Design review of a minibinder against GvpU

The starting design was a 76-residue minibinder that sat against GvpU, a gas vesicle accessory protein from Enterobacteriaceae, by way of a short strand and two helices. All structures and outcomes here were computed rather than measured, and real binding may differ.

Target sequence, possibly one domain of the protein: MSEEKEISTVLSRKITDADLSFCVNIANKHGANLGVTLFCKGIIITGMIISGKEYYDGVADSFGPKKDGVASLGDYFRQVGDAVYSQKDGDEEQEFPNNFIHLKDVKLSAGTSGFTPYNNAFLRLKVEEIDGHIIGIASV

Starting binder sequence: HIKIEVNKDIIKFVFRFLFYELKKFERRLDKSNDEGKEELLRKASELMSQAFRFISSFNISKDEIKKILKEVAEEQ

This is the structural model for those sequences.
Amino acid sequence: MSEEKEISTVLSRKITDADLSFCVNIANKHGANLGVTLFCKGIIITGMIISGKEYYDGVADSFGPKKDGVASLGDYFRQVGDAVYSQKDGDEEQEFPNNFIHLKDVKLSAGTSGFTPYNNAFLRLKVEEIDGHIIGIASV
Amino acid sequence: HIKIEVNKDIIKFVFRFLFYELKKFERRLDKSNDEGKEELLRKASELMSQAFRFISSFNISKDEIKKILKEVAEEQ
Repeated sequence: MSEEKEISTVLSRKITDADLSFCVNIANKHGANLGVTLFCKGIIITGMIISGKEYYDGVADSFGPKKDGVASLGDYFRQVGDAVYSQKDGDEEQEFPNNFIHLKDVKLSAGTSGFTPYNNAFLRLKVEEIDGHIIGIASV
Repeated sequence: HIKIEVNKDIIKFVFRFLFYELKKFERRLDKSNDEGKEELLRKASELMSQAFRFISSFNISKDEIKKILKEVAEEQ
């Protein structure tokens, strides 16, 4: 009896946060403007949850326009977003990977000072590596 | 100190998502054979369970949840 509880407890340490995964799914399928506060490796992270599509497009846009038709890192990032996170026409059964959460308007804190904003910052995090979450934007 | 602001519009957002997804399930049910209908109903039930679990994490009364649901349903 106690052995089964211990095994379940050990296995639950690696269970992905189902509520975050649900929010990620909503963002990828429908779009979202949902503020969150995340705890990861001693860092407090706040931001707005966005789709993987919006993340990769935002990162791609940060590299600026093409020069002389040469492929750029921006083209690579946009192509990844299109391949992984774009809704394909007529596919109402399409699913998106929900193992990463994507954020915009990111602020960081190490817990001893206020939050540091990074203008136009986009952030991609593994959901399974997030220690905890609060729905809403933390402020100081 | 740190302040965290959470508003009840999140529950409204979840209900809008549910209505959107349920409309898609309805259209697919009309086009499916018996085996496909069973799988679609299972998926819809799983989505409802996920949404209910998420909403239940907030300290909010069932009466308020029902009020929010009515408001979203009237938007449809």

The binder's strand paired with the target through a backbone hydrogen bond from Lys3 to Ser139, while Ile4 lay against the target's Ile134, Gly136 and Ala138. From the binder's first helix, Ile10, Phe13, Val14 and Phe17 covered a largely nonpolar surface that included the target's Phe22, Ile26, Leu34 and Ile135. Farther along, the binder's Arg27 and Arg28 formed salt bridges with the target's Glu92 and Glu93. The second helix brought Gln50, Phe54 and Phe58 to the target's surface around Phe22 and Ile135. Every substitution below was made in the binder, on the running best at the time.

1. Introduced together, I4R, Y20V, R27I and R53F gave a lower predicted affinity. The variant could not be placed reliably, so its new contacts were unknown. Arg4 put a charge where isoleucine had met the target's nonpolar Ile134 and Ala138, and Ile27 could not keep the salt bridge to the target's Glu92. Either might have hurt, but neither was tested alone. The starting design remained the running best.

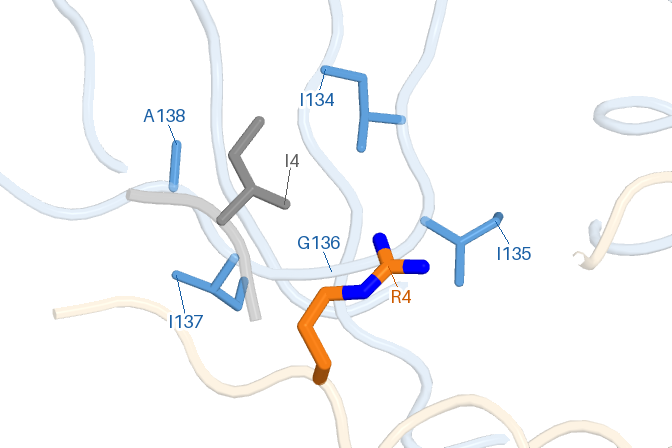
I4R beside target residues Ile134 to Ala138, with the variant overlaid on the earlier pose and the old side chain gray, the new one orange and the target's residues blue. The close-ups each come from a single predicted structure, whose polar contacts are dashed; only those that persist from model to model count as bonds in the text.

2. The variant with I10E, Y20S, A51T and S57Q was predicted to bind better, and it became the running best. Ile10 had touched the target's Leu34 and Ile135; Glu10 kept the Leu34 contact and hydrogen-bonded to the backbone of Gly35. Gln57 reached the target's Asp19 with a hydrogen bond, where the shorter serine had made no steady contact. Ser20 only grazed the target's His30, against which tyrosine had rested, and Thr51 stayed as marginal to the target's Phe22 as alanine had been. The new hydrogen bonds were plausible contributors, though the gain belonged to the whole set.

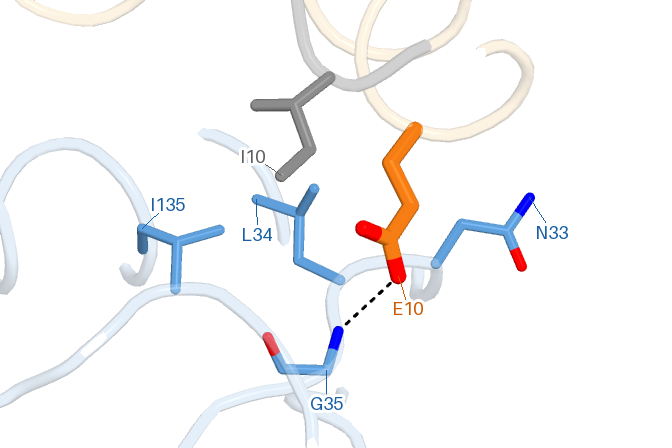
I10E with the target's Asn33, Leu34, Gly35 and Ile135.

3. E5K had essentially no effect on predicted binding and was not kept. Glutamate and lysine alike only brushed the target's Gly136 and Ile137, which suggested that this side chain's charge mattered little.

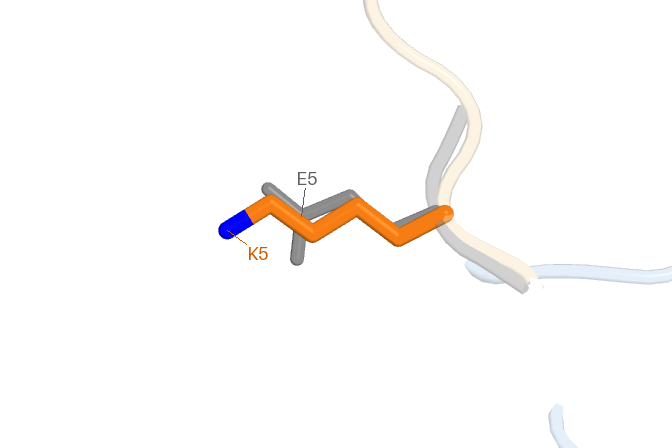
E5K, with no target residue near enough to be drawn.

4. With K3T, I4F, F13H and F17H, the expected affinity was compromised, and the variant was dropped. No dependable pose emerged. Phe13 and Phe17 had covered the target's helix around Ile26 and His30, a job for which the smaller, more polar histidine was probably less suited. The strand changes, including a bulkier residue beside the target's Gly136, could also have contributed.

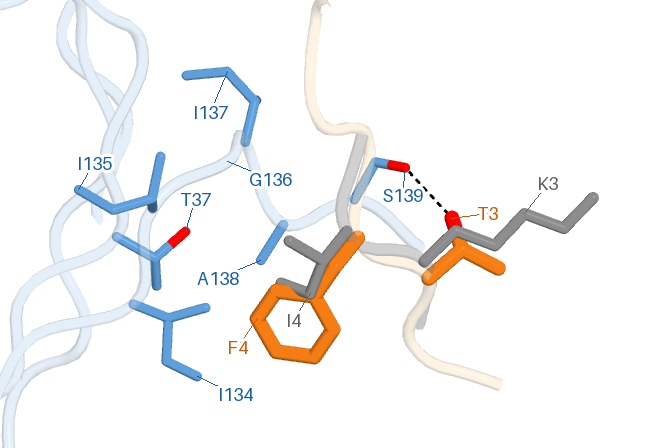
I4F and K3T with the target's Thr37 and Ile134 to Ser139.

5. The E21S variant was modelled as a weaker binder and was set aside. In the running best, Glu21 formed a salt bridge with the target's Lys29. Serine has neither the charge nor the reach for that pairing, a likely reason for the loss, although the variant's own position was uncertain.

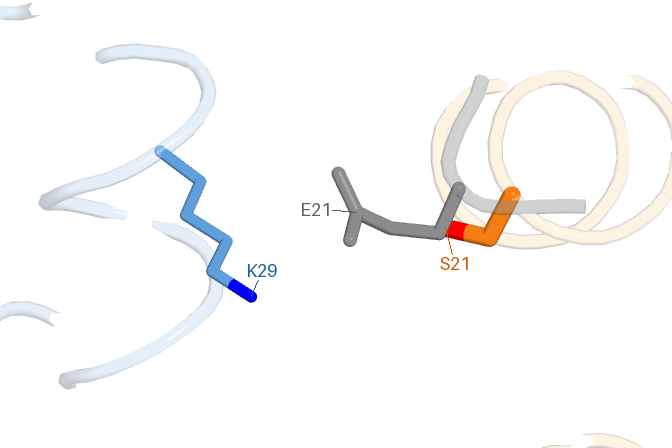
E21S with the target's Lys29.

6. Combining E5R, R16M, F17W and R28E impaired predicted binding, so none was carried forward. Glu28 put a negative charge where arginine had paired with the target's Glu93. Trp17 may also have been too large for the place phenylalanine held among the target's Phe22, Ile26, Lys29 and His30. Without a trustworthy pose, both explanations stayed tentative.

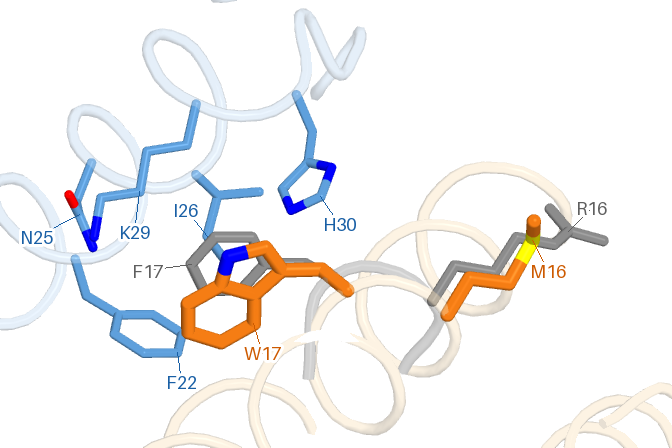
F17W and R16M with the target's Phe22, Asn25, Ile26, Lys29 and His30.

7. H1L, S20F, E21A and Q57N together gave a much lower computed affinity and were discarded. Ala21 could not pair with the target's Lys29, echoing E21S, and Asn57 shortened the side chain that had hydrogen-bonded to the target's Asp19. Phe20 added bulk near the target's His30. The complex was too uncertain to show which mattered most.

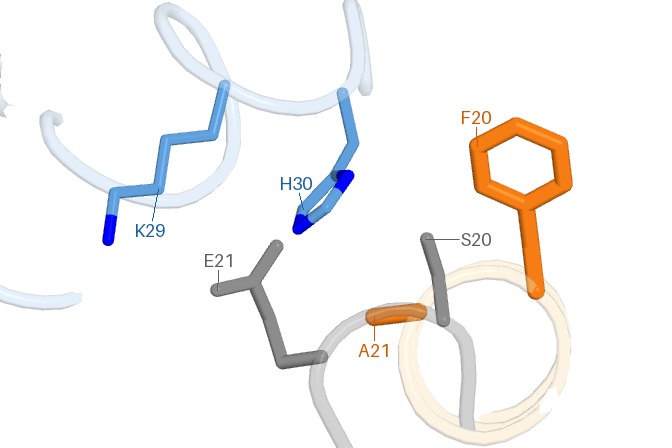
S20F and E21A with the target's Lys29 and His30.

8. The E21K variant was expected to bind worse and was not adopted. It had no well-defined pose, but it replaced the acidic partner of the target's Lys29 with another positive charge. That both serine and lysine fell short pointed to the value of the salt bridge.

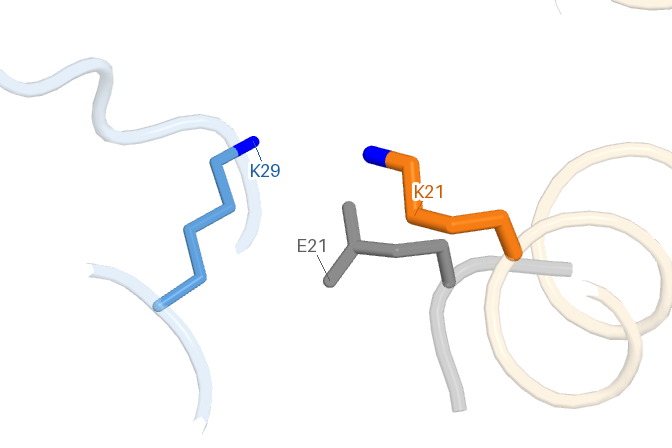
E21K with the target's Lys29.

9. Made together, E10F, F17M, K24L and R28D sharply weakened predicted binding, and the running best stood. Phe10 lacked the carboxylate that had bonded to the target's Gly35, and Met17 gave up an aromatic ring at the center of the interface. Leu24 and Asp28 removed positive charges facing the target's Glu92 and Glu93. The variant could not be positioned with assurance, and the cost could not be divided among them.

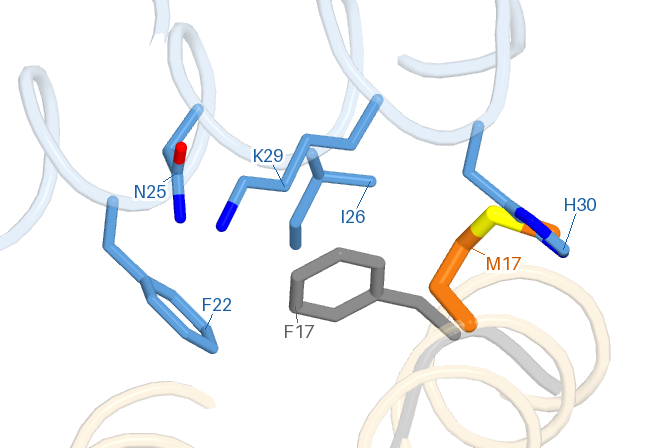
F17M, overlaid on the earlier pose, with the target's Phe22, Asn25, Ile26, Lys29 and His30.

10. With F13L, R28Q, Q50W and F58Y, the modelled affinity fell steeply, and the set was rejected. Phe13 had spanned the target's Ile26 and His30 to Asn33, a surface that leucine would probably cover less fully. Gln28 lacked the charge for the salt bridge to the target's Glu93, and Trp50 brought a large ring near the target's Phe22. No reliable structure showed what any of the four did.

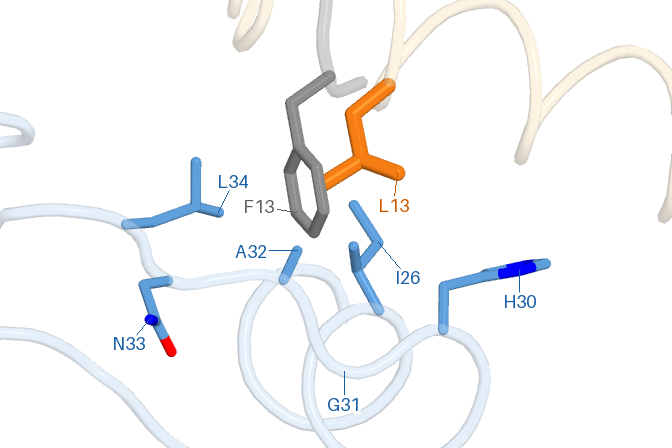
F13L with the target's Ile26 and His30 to Leu34.

11. The I2V variant was predicted to bind about the same and was not retained. Ile2 had skimmed the target's Ala138, Ser139 and Val140, whereas valine settled against Ala138. That closer contact near the binder's end apparently added little.

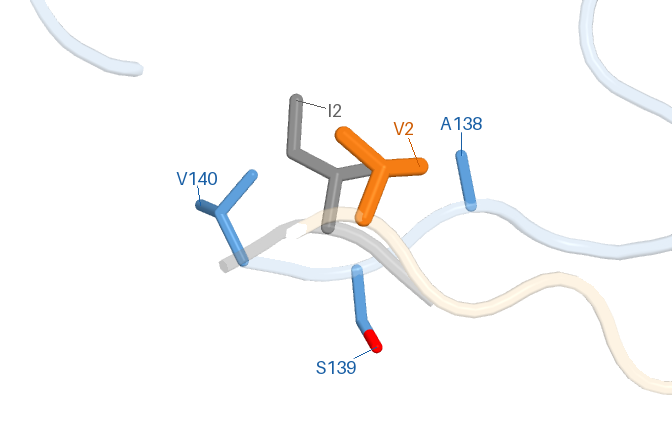
I2V with the target's Ala138, Ser139 and Val140.

12. On its own, F54L greatly improved predicted binding and was carried forward. Phe54 had touched the target's Asp19, Phe22, Cys23 and Ile135, and leucine kept all but Asp19. Meanwhile the binder's Leu47 and Thr51 came against the target's Phe22 and its Arg53 against Asp19, although its Phe13 lost contact with Asn33. The smaller side chain probably let the second helix sit more snugly while still filling the nonpolar site.

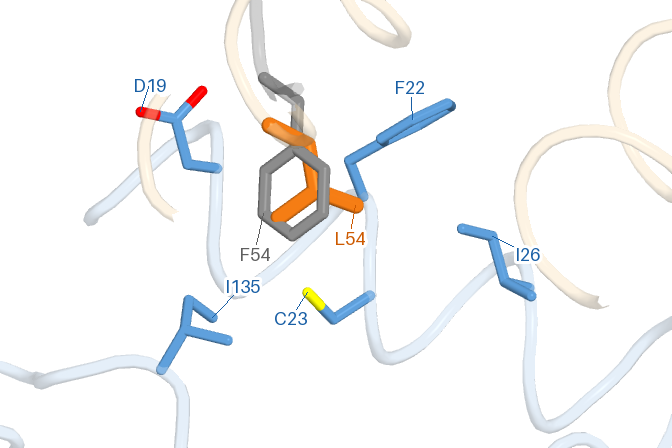
F54L with the target's Asp19, Phe22, Cys23, Ile26 and Ile135.

13. Introduced alone, F58Y gave an improved computed affinity, and this variant became the running best. Tyrosine lay against the target's Ile135 just as phenylalanine had. The binder's Gln57 shifted its close packing from the target's Asp19 to Ile135. No hydrogen bond to the target appeared for the new hydroxyl, so the contacts did not clearly explain the gain. The same substitution had been part of variant 10, a reminder that a losing set can contain a useful change.

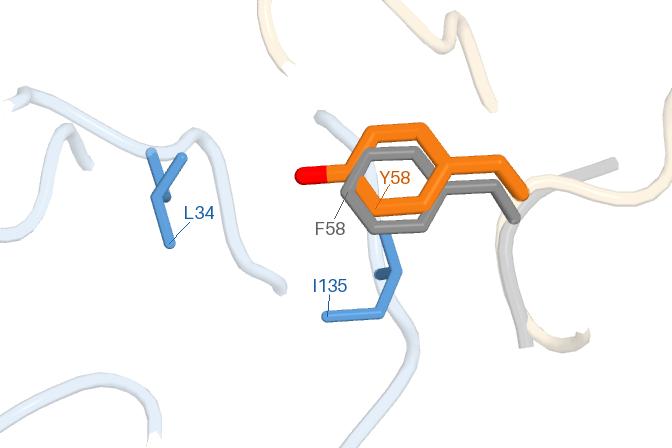
F58Y with the target's Leu34 and Ile135.

14. The variant carrying H1S, V6T, D34G and Q50E was expected to bind far worse and was dropped. Its placement was unresolved. The binder's His1 and Val6 had been at the fringe of the interface, and its Asp34 had made no steady contact, though glycine there could have loosened the helix. Only Gln50 had been firmly engaged, against the target's Phe22.

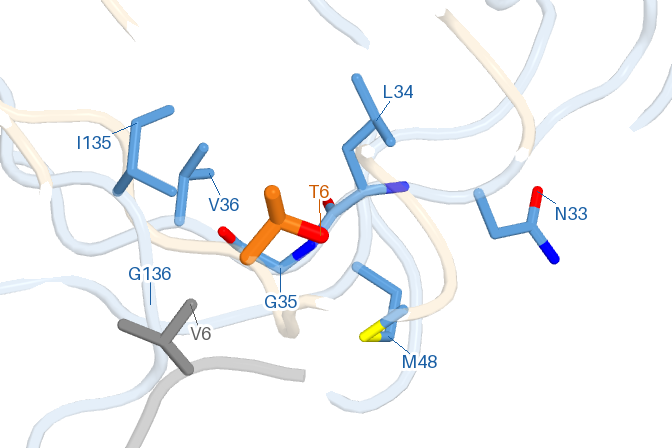
V6T, overlaid on the earlier pose, with the target's Asn33 to Val36, Met48, Ile135 and Gly136.

15. By itself, Q50E severely impaired predicted binding and was also dropped, showing that it could have sufficed for the previous loss. Glutamate is nearly the shape of glutamine, so charge was the likely cause. A carboxylate would be poorly suited to lying against the target's Phe22, near the acidic Asp19, although no credible pose confirmed this.

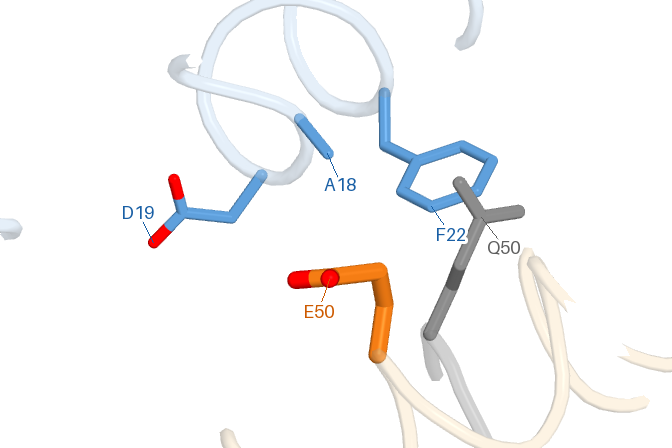
Q50E with the target's Ala18, Asp19 and Phe22.

16. Together, V14T, E21D, R27Q and R53Y gave a far lower expected affinity, leaving the running best unchanged. Gln27 and Tyr53 removed the charges that had paired with the target's Glu92 and Asp19. Asp21 kept its charge but had less reach toward the target's Lys29, and Thr14 put a hydroxyl where valine had met the target's Ile26 and Leu34. With the pose in doubt, no single cause could be named.

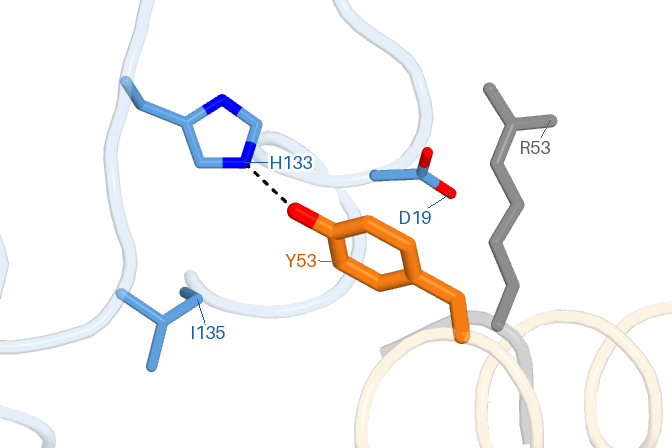
R53Y with the target's Asp19, His133 and Ile135.

17. Tried again on the newer running best, E5K was predicted to bind about the same and was left out. The binder's residue 5 now made a backbone-to-backbone hydrogen bond with the target's Ile137, and lysine preserved it. A main-chain bond would be expected to tolerate such a swap.

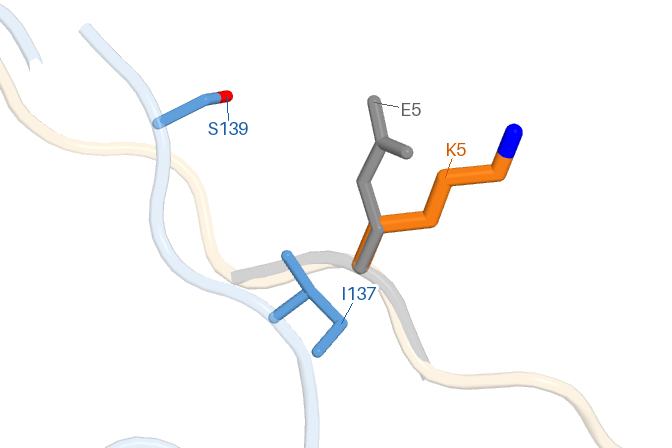
E5K with the target's Ile137 and Ser139.

18. E10L impaired modelled binding and was not kept. Leucine touched the target's Ile135 but lost glutamate's contact with Leu34 and its hydrogen bond to Gly35. The binder also shifted: its Phe13 gained contacts with the target's Cys23, Ile26 and Asn33, while its Lys3 lost the bond to Ser139 and its Ile4 left Ile134 and Gly136. Glu10 therefore seemed to hold the binder in a position that suited the strand pairing.

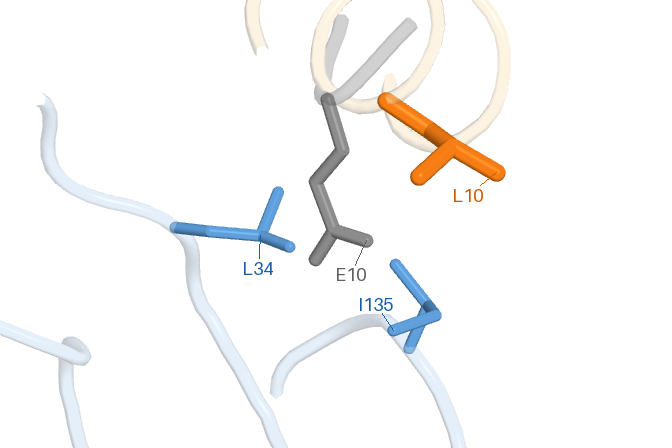
E10L with the target's Leu34 and Ile135, the old binder overlaid on the new pose.

The best design overall was variant 13, which carried I10E, Y20S, A51T, F54L, S57Q and F58Y. It was predicted to bind far better than the starting design, and its interface was modelled with confidence.

Final binder sequence: HIKIEVNKDEIKFVFRFLFSELKKFERRLDKSNDEGKEELLRKASELMSQTFRLISQYNISKDEIKKILKEVAEEQ

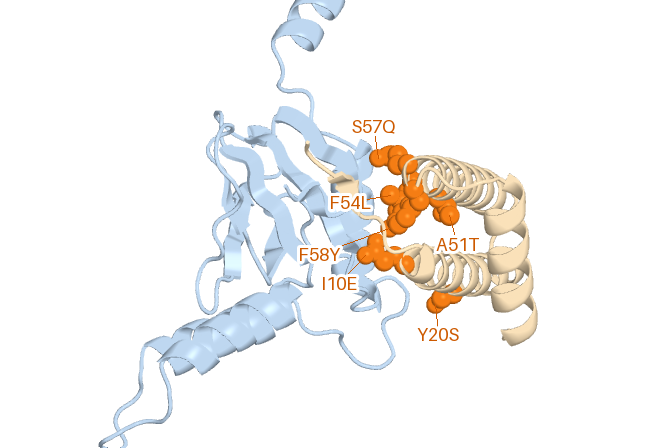
The final complex, with the target pale blue, the binder pale orange and the side chains that differ from the start as orange spheres.

The predictions favored a binder that covered the target's nonpolar surface at Phe22, Cys23, Ile26, Leu34 and Ile135 with side chains of fitting size. In the binder, that meant leucine over phenylalanine at 54, tyrosine over phenylalanine at 58, and neutral glutamine over glutamate at 50. The binder's Ile4, Phe13, Val14 and Phe17 also looked worth keeping, though they were changed only in groups. Its strand paired with the target's Ile137 and Ser139 through the backbone, and the conservative change at 2 and the charge reversal at 5 made little difference.

Around that core, the predictions favored polar residues long enough to reach specific partners. The clearest were the binder's Glu10 for the target's Gly35 backbone and its Glu21 for Lys29. With less direct support, the binder's Arg27 and Arg28 suited the target's Glu92 and Glu93, and its Arg53 and Gln57 suited Asp19. The changes to avoid were a negative charge at binder position 50, loss of the acid at 21, and leucine in place of the hydrogen-bonding glutamate at 10.